# A nanobody against a bacterial cold-shock domain

The starting design was a 126-residue nanobody (VHH), modelled with CDR2 and CDR3 resting against a bacterial CSD domain-containing protein.

Target sequence: MSNKATGTVKWFNETKGFGFIQADSGEDLFAHFSEIQSSGFKVLNEGQRVSYVPGQGKKGPQATLITAI

Starting design: QVQLVESGGGLVQAGGSLRLSCAASGRTSDLAFMGWYRQAPGKQRELVAAITPVGNTDYGDFVKGRFTISRGNAKNTVYLQMNSLSVEDTAVYYCAAARDRKGGYLTPSRSRADYWGQGTQVTVSS

A model of the two together, with the target as the first chain:
Amino acid sequence: MSNKATGTVKWFNETKGFGFIQADSGEDLFAHFSEIQSSGFKVLNEGQRVSYVPGQGKKGPQATLITAI
Amino acid sequence: QVQLVESGGGLVQAGGSLRLSCAASGRTSDLAFMGWYRQAPGKQRELVAAITPVGNTDYGDFVKGRFTISRGNAKNTVYLQMNSLSVEDTAVYYCAAARDRKGGYLTPSRSRADYWGQGTQVTVSS
Repeated sequence: MSNKATGTVKWFNETKGFGFIQADSGEDLFAHFSEIQSSGFKVLNEGQRVSYVPGQGKKGPQATLITAI
Repeated sequence: QVQLVESGGGLVQAGGSLRLSCAASGRTSDLAFMGWYRQAPGKQRELVAAITPVGNTDYGDFVKGRFTISRGNAKNTVYLQMNSLSVEDTAVYYCAAARDRKGGYLTPSRSRADYWGQGTQVTVSS
């Protein structure tokens, strides 16, 4: 029943607050900073491993509830 | 290249509220963040709050939800709403701004700000 997936951060623009995660399954998902589950500053780093809930945004596949692993 | 002007400081009773404003002028379009730092006598300057152009925020641990940073409509102005003030909040509060850091990683609490205001005194009386 888990809807979680894993992937690797492809790139993230800290000033614009978004980037892309490459799912382990291969597709790219949009990642907005507001979906990052951090108590501090919400950023991702290229190559960072994450878990997330796949979803759909206005411009295609989007990662939600993004957590560092 | 950037001038920062603070306002809104002053004397307030413990438990009270205060709102600081900072207006930026000059070349502001490529700032990585704007924010507030404070320095009390005998202490090092510390991050209070910072905000990026897209609304990502960072707060010092001592804030504990009491303060809120926000941006004005023109995005050249930031505000710090300070609630539930205590004597420990007495300090000079500085508006600050930074340009992008090498490496692309932003951590306002550990970043060096490039531009500083003159500071505004906040004094909390018990």

Numbering is sequential along each chain, not an antibody scheme. Binder residues T52, N56, D58, L106 and P108 gathered around target F41. Binder V54 lay against target K16 and F33, while Y105 and L106 reached target N45 and E14, respectively.

All structures and outcomes here were computed, and no binding was measured. Each round made substitutions in the best design so far, called the template.

## CDR2 around target F41

Round 1, N56Y, scored below the template. The asparagine had touched target F33, F41 and K42 and hydrogen-bonded to the K42 backbone. With tyrosine, the binder could not be placed reliably, perhaps because the ring was too large for a site suited to a short amide.

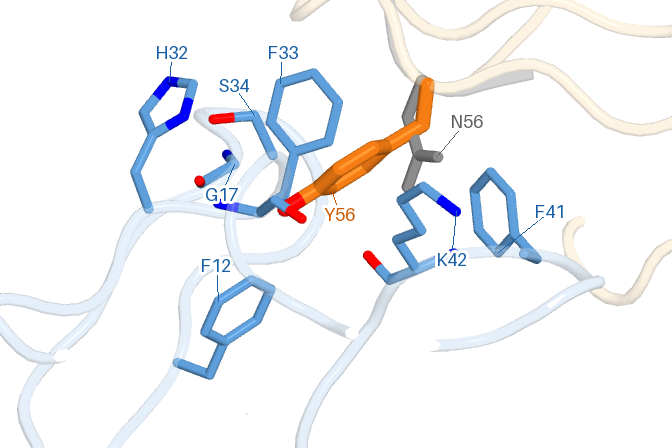
N56Y laid onto the earlier pose near target F33, F41 and K42, with the old side chain gray, the new one orange and target residues blue. Throughout, dashed lines are the polar contacts of just the one model drawn; only those that persist from model to model count as bonds in the text.

In round 2, D58L also came in below the template. Aspartate had rested against target F41, and leucine left the binding pose uncertain. An aromatic neighbour apparently did not make this a site for a hydrophobic side chain.

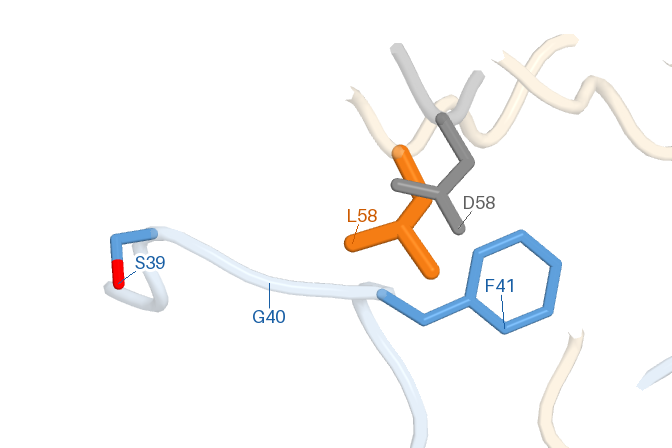
D58L beside target S39, G40 and F41.

## CDR3 and the target loops

Round 3 introduced Y105R, which scored above the template and was carried forward. Tyrosine had simply leaned on target N45, whereas arginine hydrogen-bonded to it. A long, positive hydrogen-bond donor plausibly suited this polar patch, which also holds the acidic target E14.

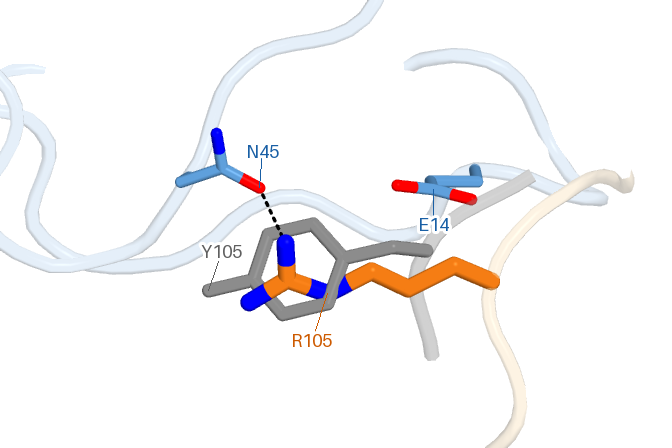
Y105R with target E14 and N45.

P108T, in round 4, scored above the new template and was kept too. In that template, the proline no longer had a steady target contact, and threonine made none either, but binder S109 now met target F41. Removing proline's backbone constraint may have let the loop settle differently.

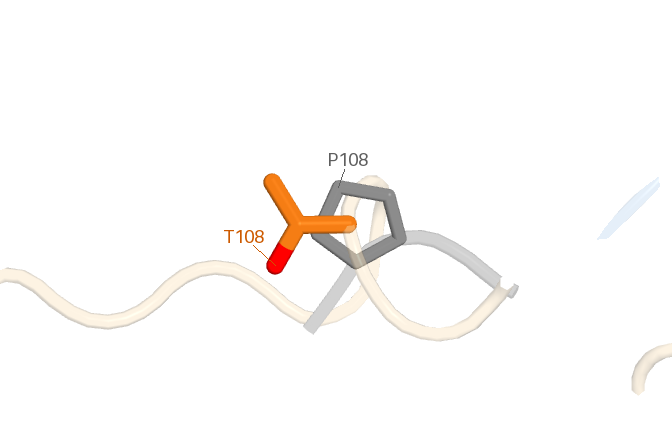
P108T, with no target residue close enough to draw.

## Both loops at the aromatic patch

Round 5 tried T52M and scored far below the template. Threonine had sat against target F41, and methionine gave no dependable pose. The longer side chain probably crowded the space around the ring.

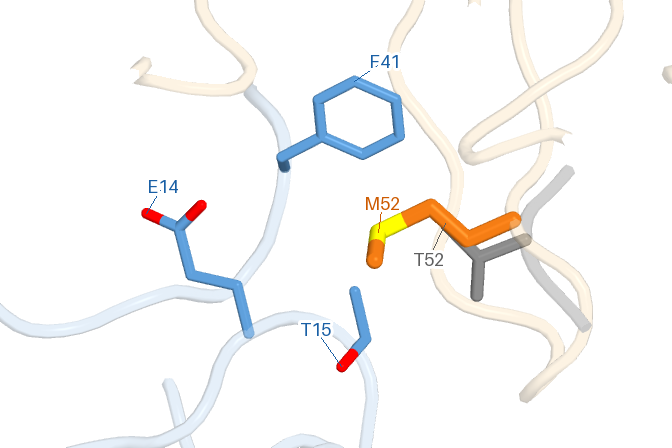
T52M with target E14, T15 and F41.

With T57E, round 6 scored about level with the template, which was retained. Both side chains only grazed target G40 and F41. Binder S109 lost its contact with target F41 at no evident cost, suggesting that this contact mattered little.

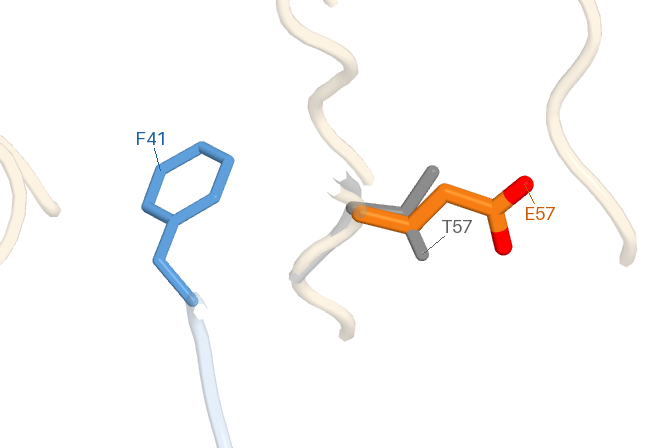
T57E next to target F41.

Round 7 combined L106F/S109G and fell far below the template. Leucine had contacted target E14, F41 and V43, with a backbone hydrogen bond to E14. Phenylalanine kept only F41, and glycine lost the serine's contact with that ring. A poor fit at 106 is a plausible cause, though the two substitutions were not separated.

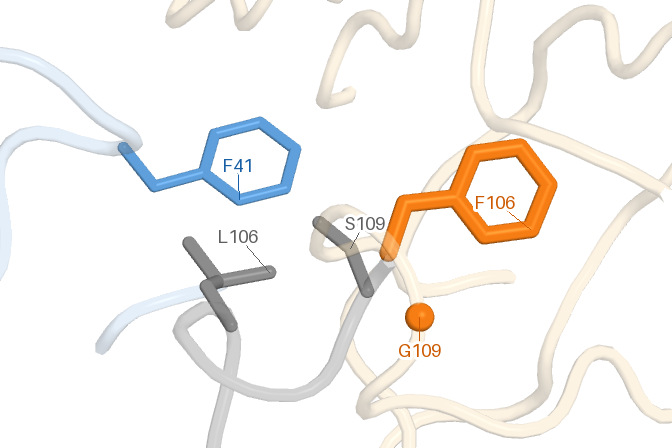
L106F/S109G near target F41, with the old binder laid onto the new pose.

## The polar contacts and their neighbours

In round 8, N56D/R105F scored far below the template. Binder R105 had by now a salt bridge to target E14 as well as its hydrogen bond to N45, and phenylalanine can form neither. Aspartate at 56 lacks the amide donor that probably served the target K42 backbone. No reliable pose emerged, and either change could have been responsible.

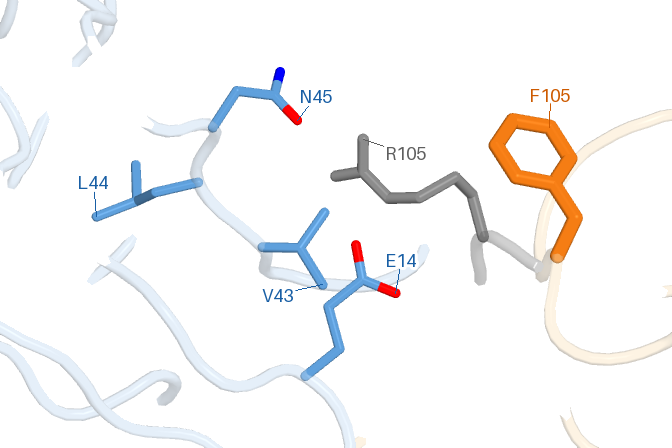
R105F laid onto the earlier pose, near target E14, V43 and N45.

T57A placed round 9 below the template. Alanine brushed target G40 and F41 just as threonine had, but binder R105 stopped packing against target E14, and binder S109 against target F41. The local contacts do not explain why alanine fared worse than glutamate, so the effect may have been indirect.

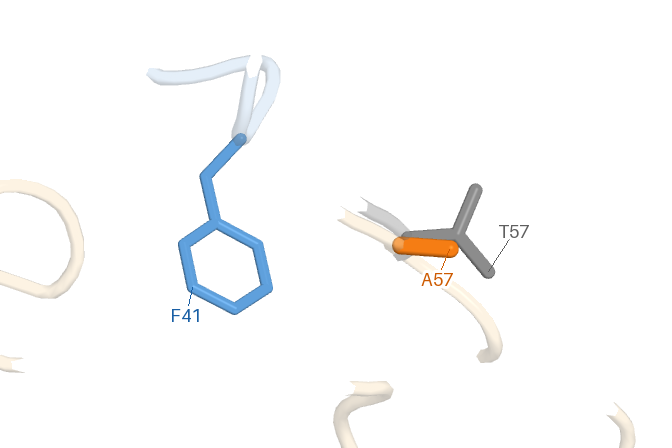
T57A beside target F41.

Round 10, N56K, scored far below the template. The asparagine's fit against target F33, F41 and K42 gave way to an uncertain pose. Lysine and tyrosine can both donate hydrogen bonds, so their results suggest that asparagine's length and geometry mattered as well.

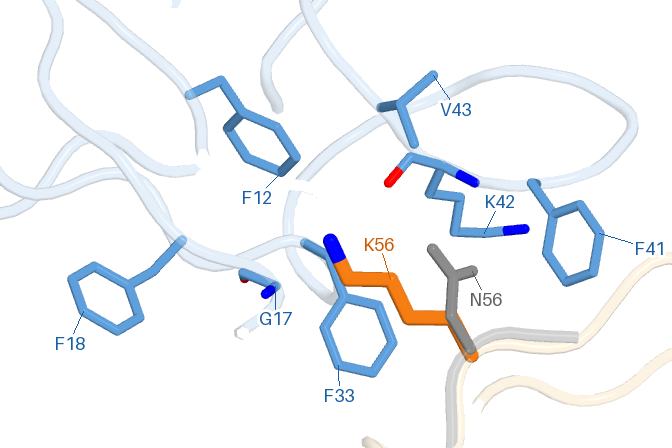
N56K laid onto the earlier pose, among target F33, F41, K42 and V43.

The pair D58Q/R105L, in round 11, landed far below the template. Binder D58 had lain against target G40 and F41, and glutamine lengthened it and removed its charge. Leucine at 105 could not reproduce arginine's polar bonds to target E14 and N45. The complex was not confidently placed, and the loss cannot be assigned to either change.

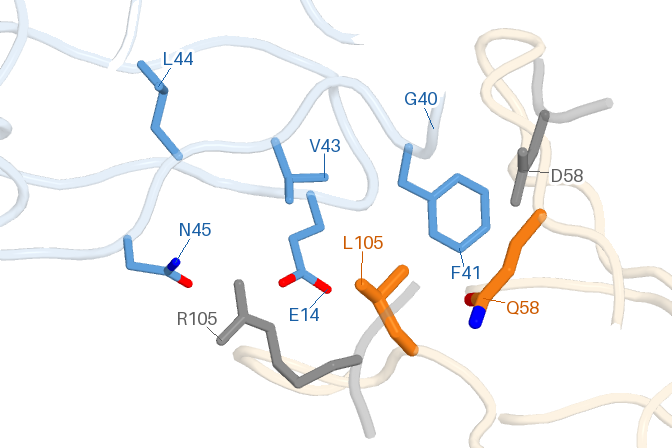
D58Q/R105L with target E14, G40, F41 and N45.

## The CDR2 tip and the facing CDR3 segment

Round 12 made G55I, which scored far below the template. Glycine had only skimmed target F33, yet isoleucine left no trustworthy pose. Glycine allows turn geometries that branched residues resist, so its role may have been to shape the loop between binder V54 and N56.

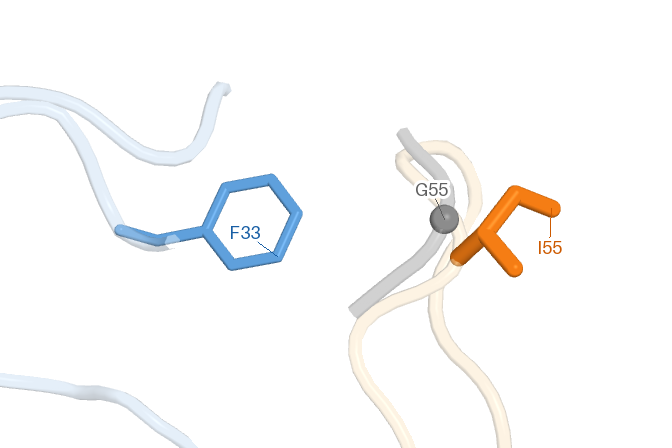
G55I near target F33.

V54E/R105K took round 13 far below the template. Valine had rested on target K16 and F33, and glutamate may have put a charge against the aromatic ring. Lysine kept arginine's charge but lacked the broad guanidinium group suited to engaging both target E14 and N45. With two changes and no settled pose, both explanations remain tentative.

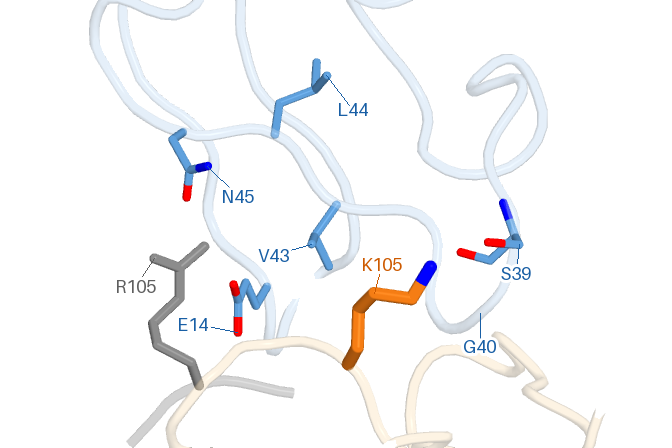
R105K laid onto the earlier pose, near target E14, V43 and N45.

In round 14, T57L/G104P scored far below the template. Position 57 still grazed target G40 and F41, while proline lost glycine's faint touch on target E14. The pose shifted, breaking the hydrogen bond from binder R105 to target N45, and binder L106 lost both its packing and its backbone bond with target E14. Proline may have distorted CDR3, although leucine could have contributed.

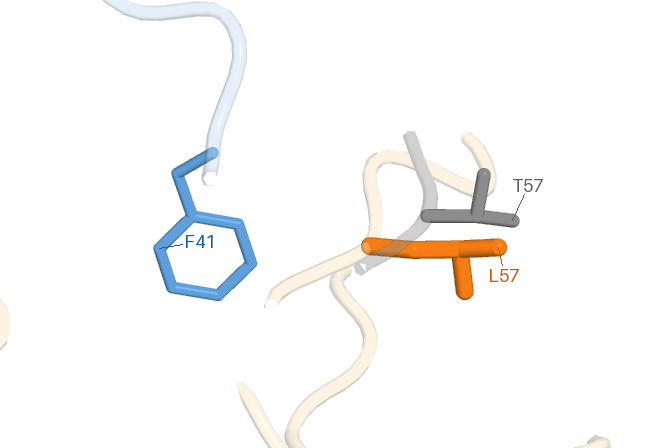
T57L beside target F41.

Round 15 paired V54I/L106A and came out far below the template. Isoleucine kept target F33 but exchanged K16 for T15, and binder D100 lost a hydrogen bond to target T15. Alanine preserved the backbone bond to target E14 but gave up leucine's packing on E14, F41 and V43. Together with round 7, this suggests that leucine's size suited the site, though neither round isolated it.

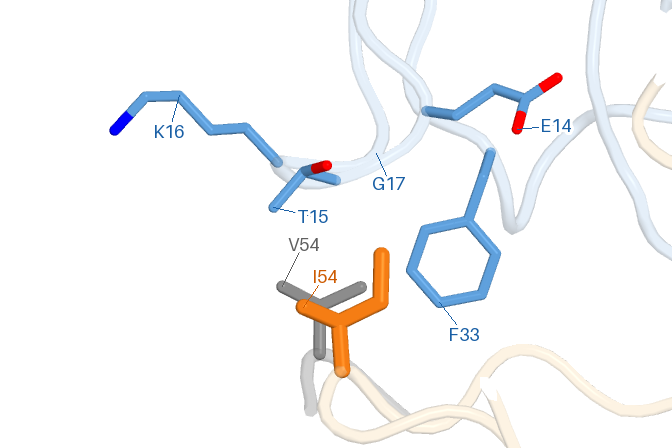
V54I with target T15, K16 and F33.

## CDR3 away from the contact surface

K102P/A113I, in round 16, scored above the template and replaced it. Neither position had a steady target contact before or after, but binder T108 took over from S109 against target F41. The pair may have stiffened or repositioned CDR3, and neither can be credited alone.

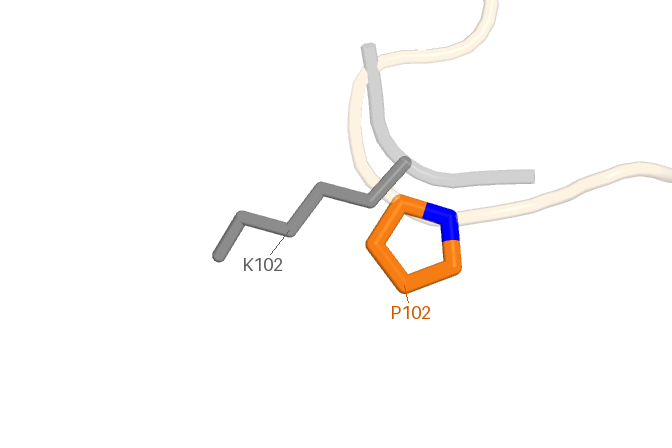
K102P, with no target residue close enough to draw.

## The whole interface

The best design of the series carried K102P/Y105R/P108T/A113I. It scored far above the starting design, and its interface was predicted with confidence.

Final design: QVQLVESGGGLVQAGGSLRLSCAASGRTSDLAFMGWYRQAPGKQRELVAAITPVGNTDYGDFVKGRFTISRGNAKNTVYLQMNSLSVEDTAVYYCAAARDRPGGRLTTSRSRIDYWGQGTQVTVSS

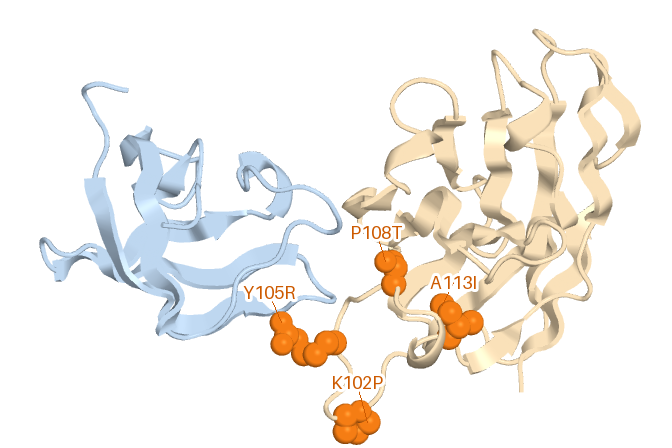
The final complex, with the target pale blue, the binder pale orange and the side chains that differ from the start as orange spheres.

The predictions favored a binder that surrounds target F41, here using its own F33, A50, T52, N56, D58, L106 and T108. In CDR2 they preferred compact residues: threonine at 52, a small hydrophobe at 54 against target K16 and F33, glycine at 55, asparagine at 56 for the target K42 backbone, and aspartate at 58.

In CDR3 they favored arginine at 105, bridging target E14 and N45, and leucine at 106, filling the space among target E14, F41 and V43. Binder D100 added a hydrogen bond to target T15. Threonine at 108 and the P102 and I113 pair were also preferred, possibly for their effect on loop shape.

The changes to avoid, on these predictions, were added bulk at 52, 55 or 56, alanine at 57 and leucine at 58. Paired substitutions also argued, less directly, against a charge at 54, proline at 104, and replacing R105 or L106.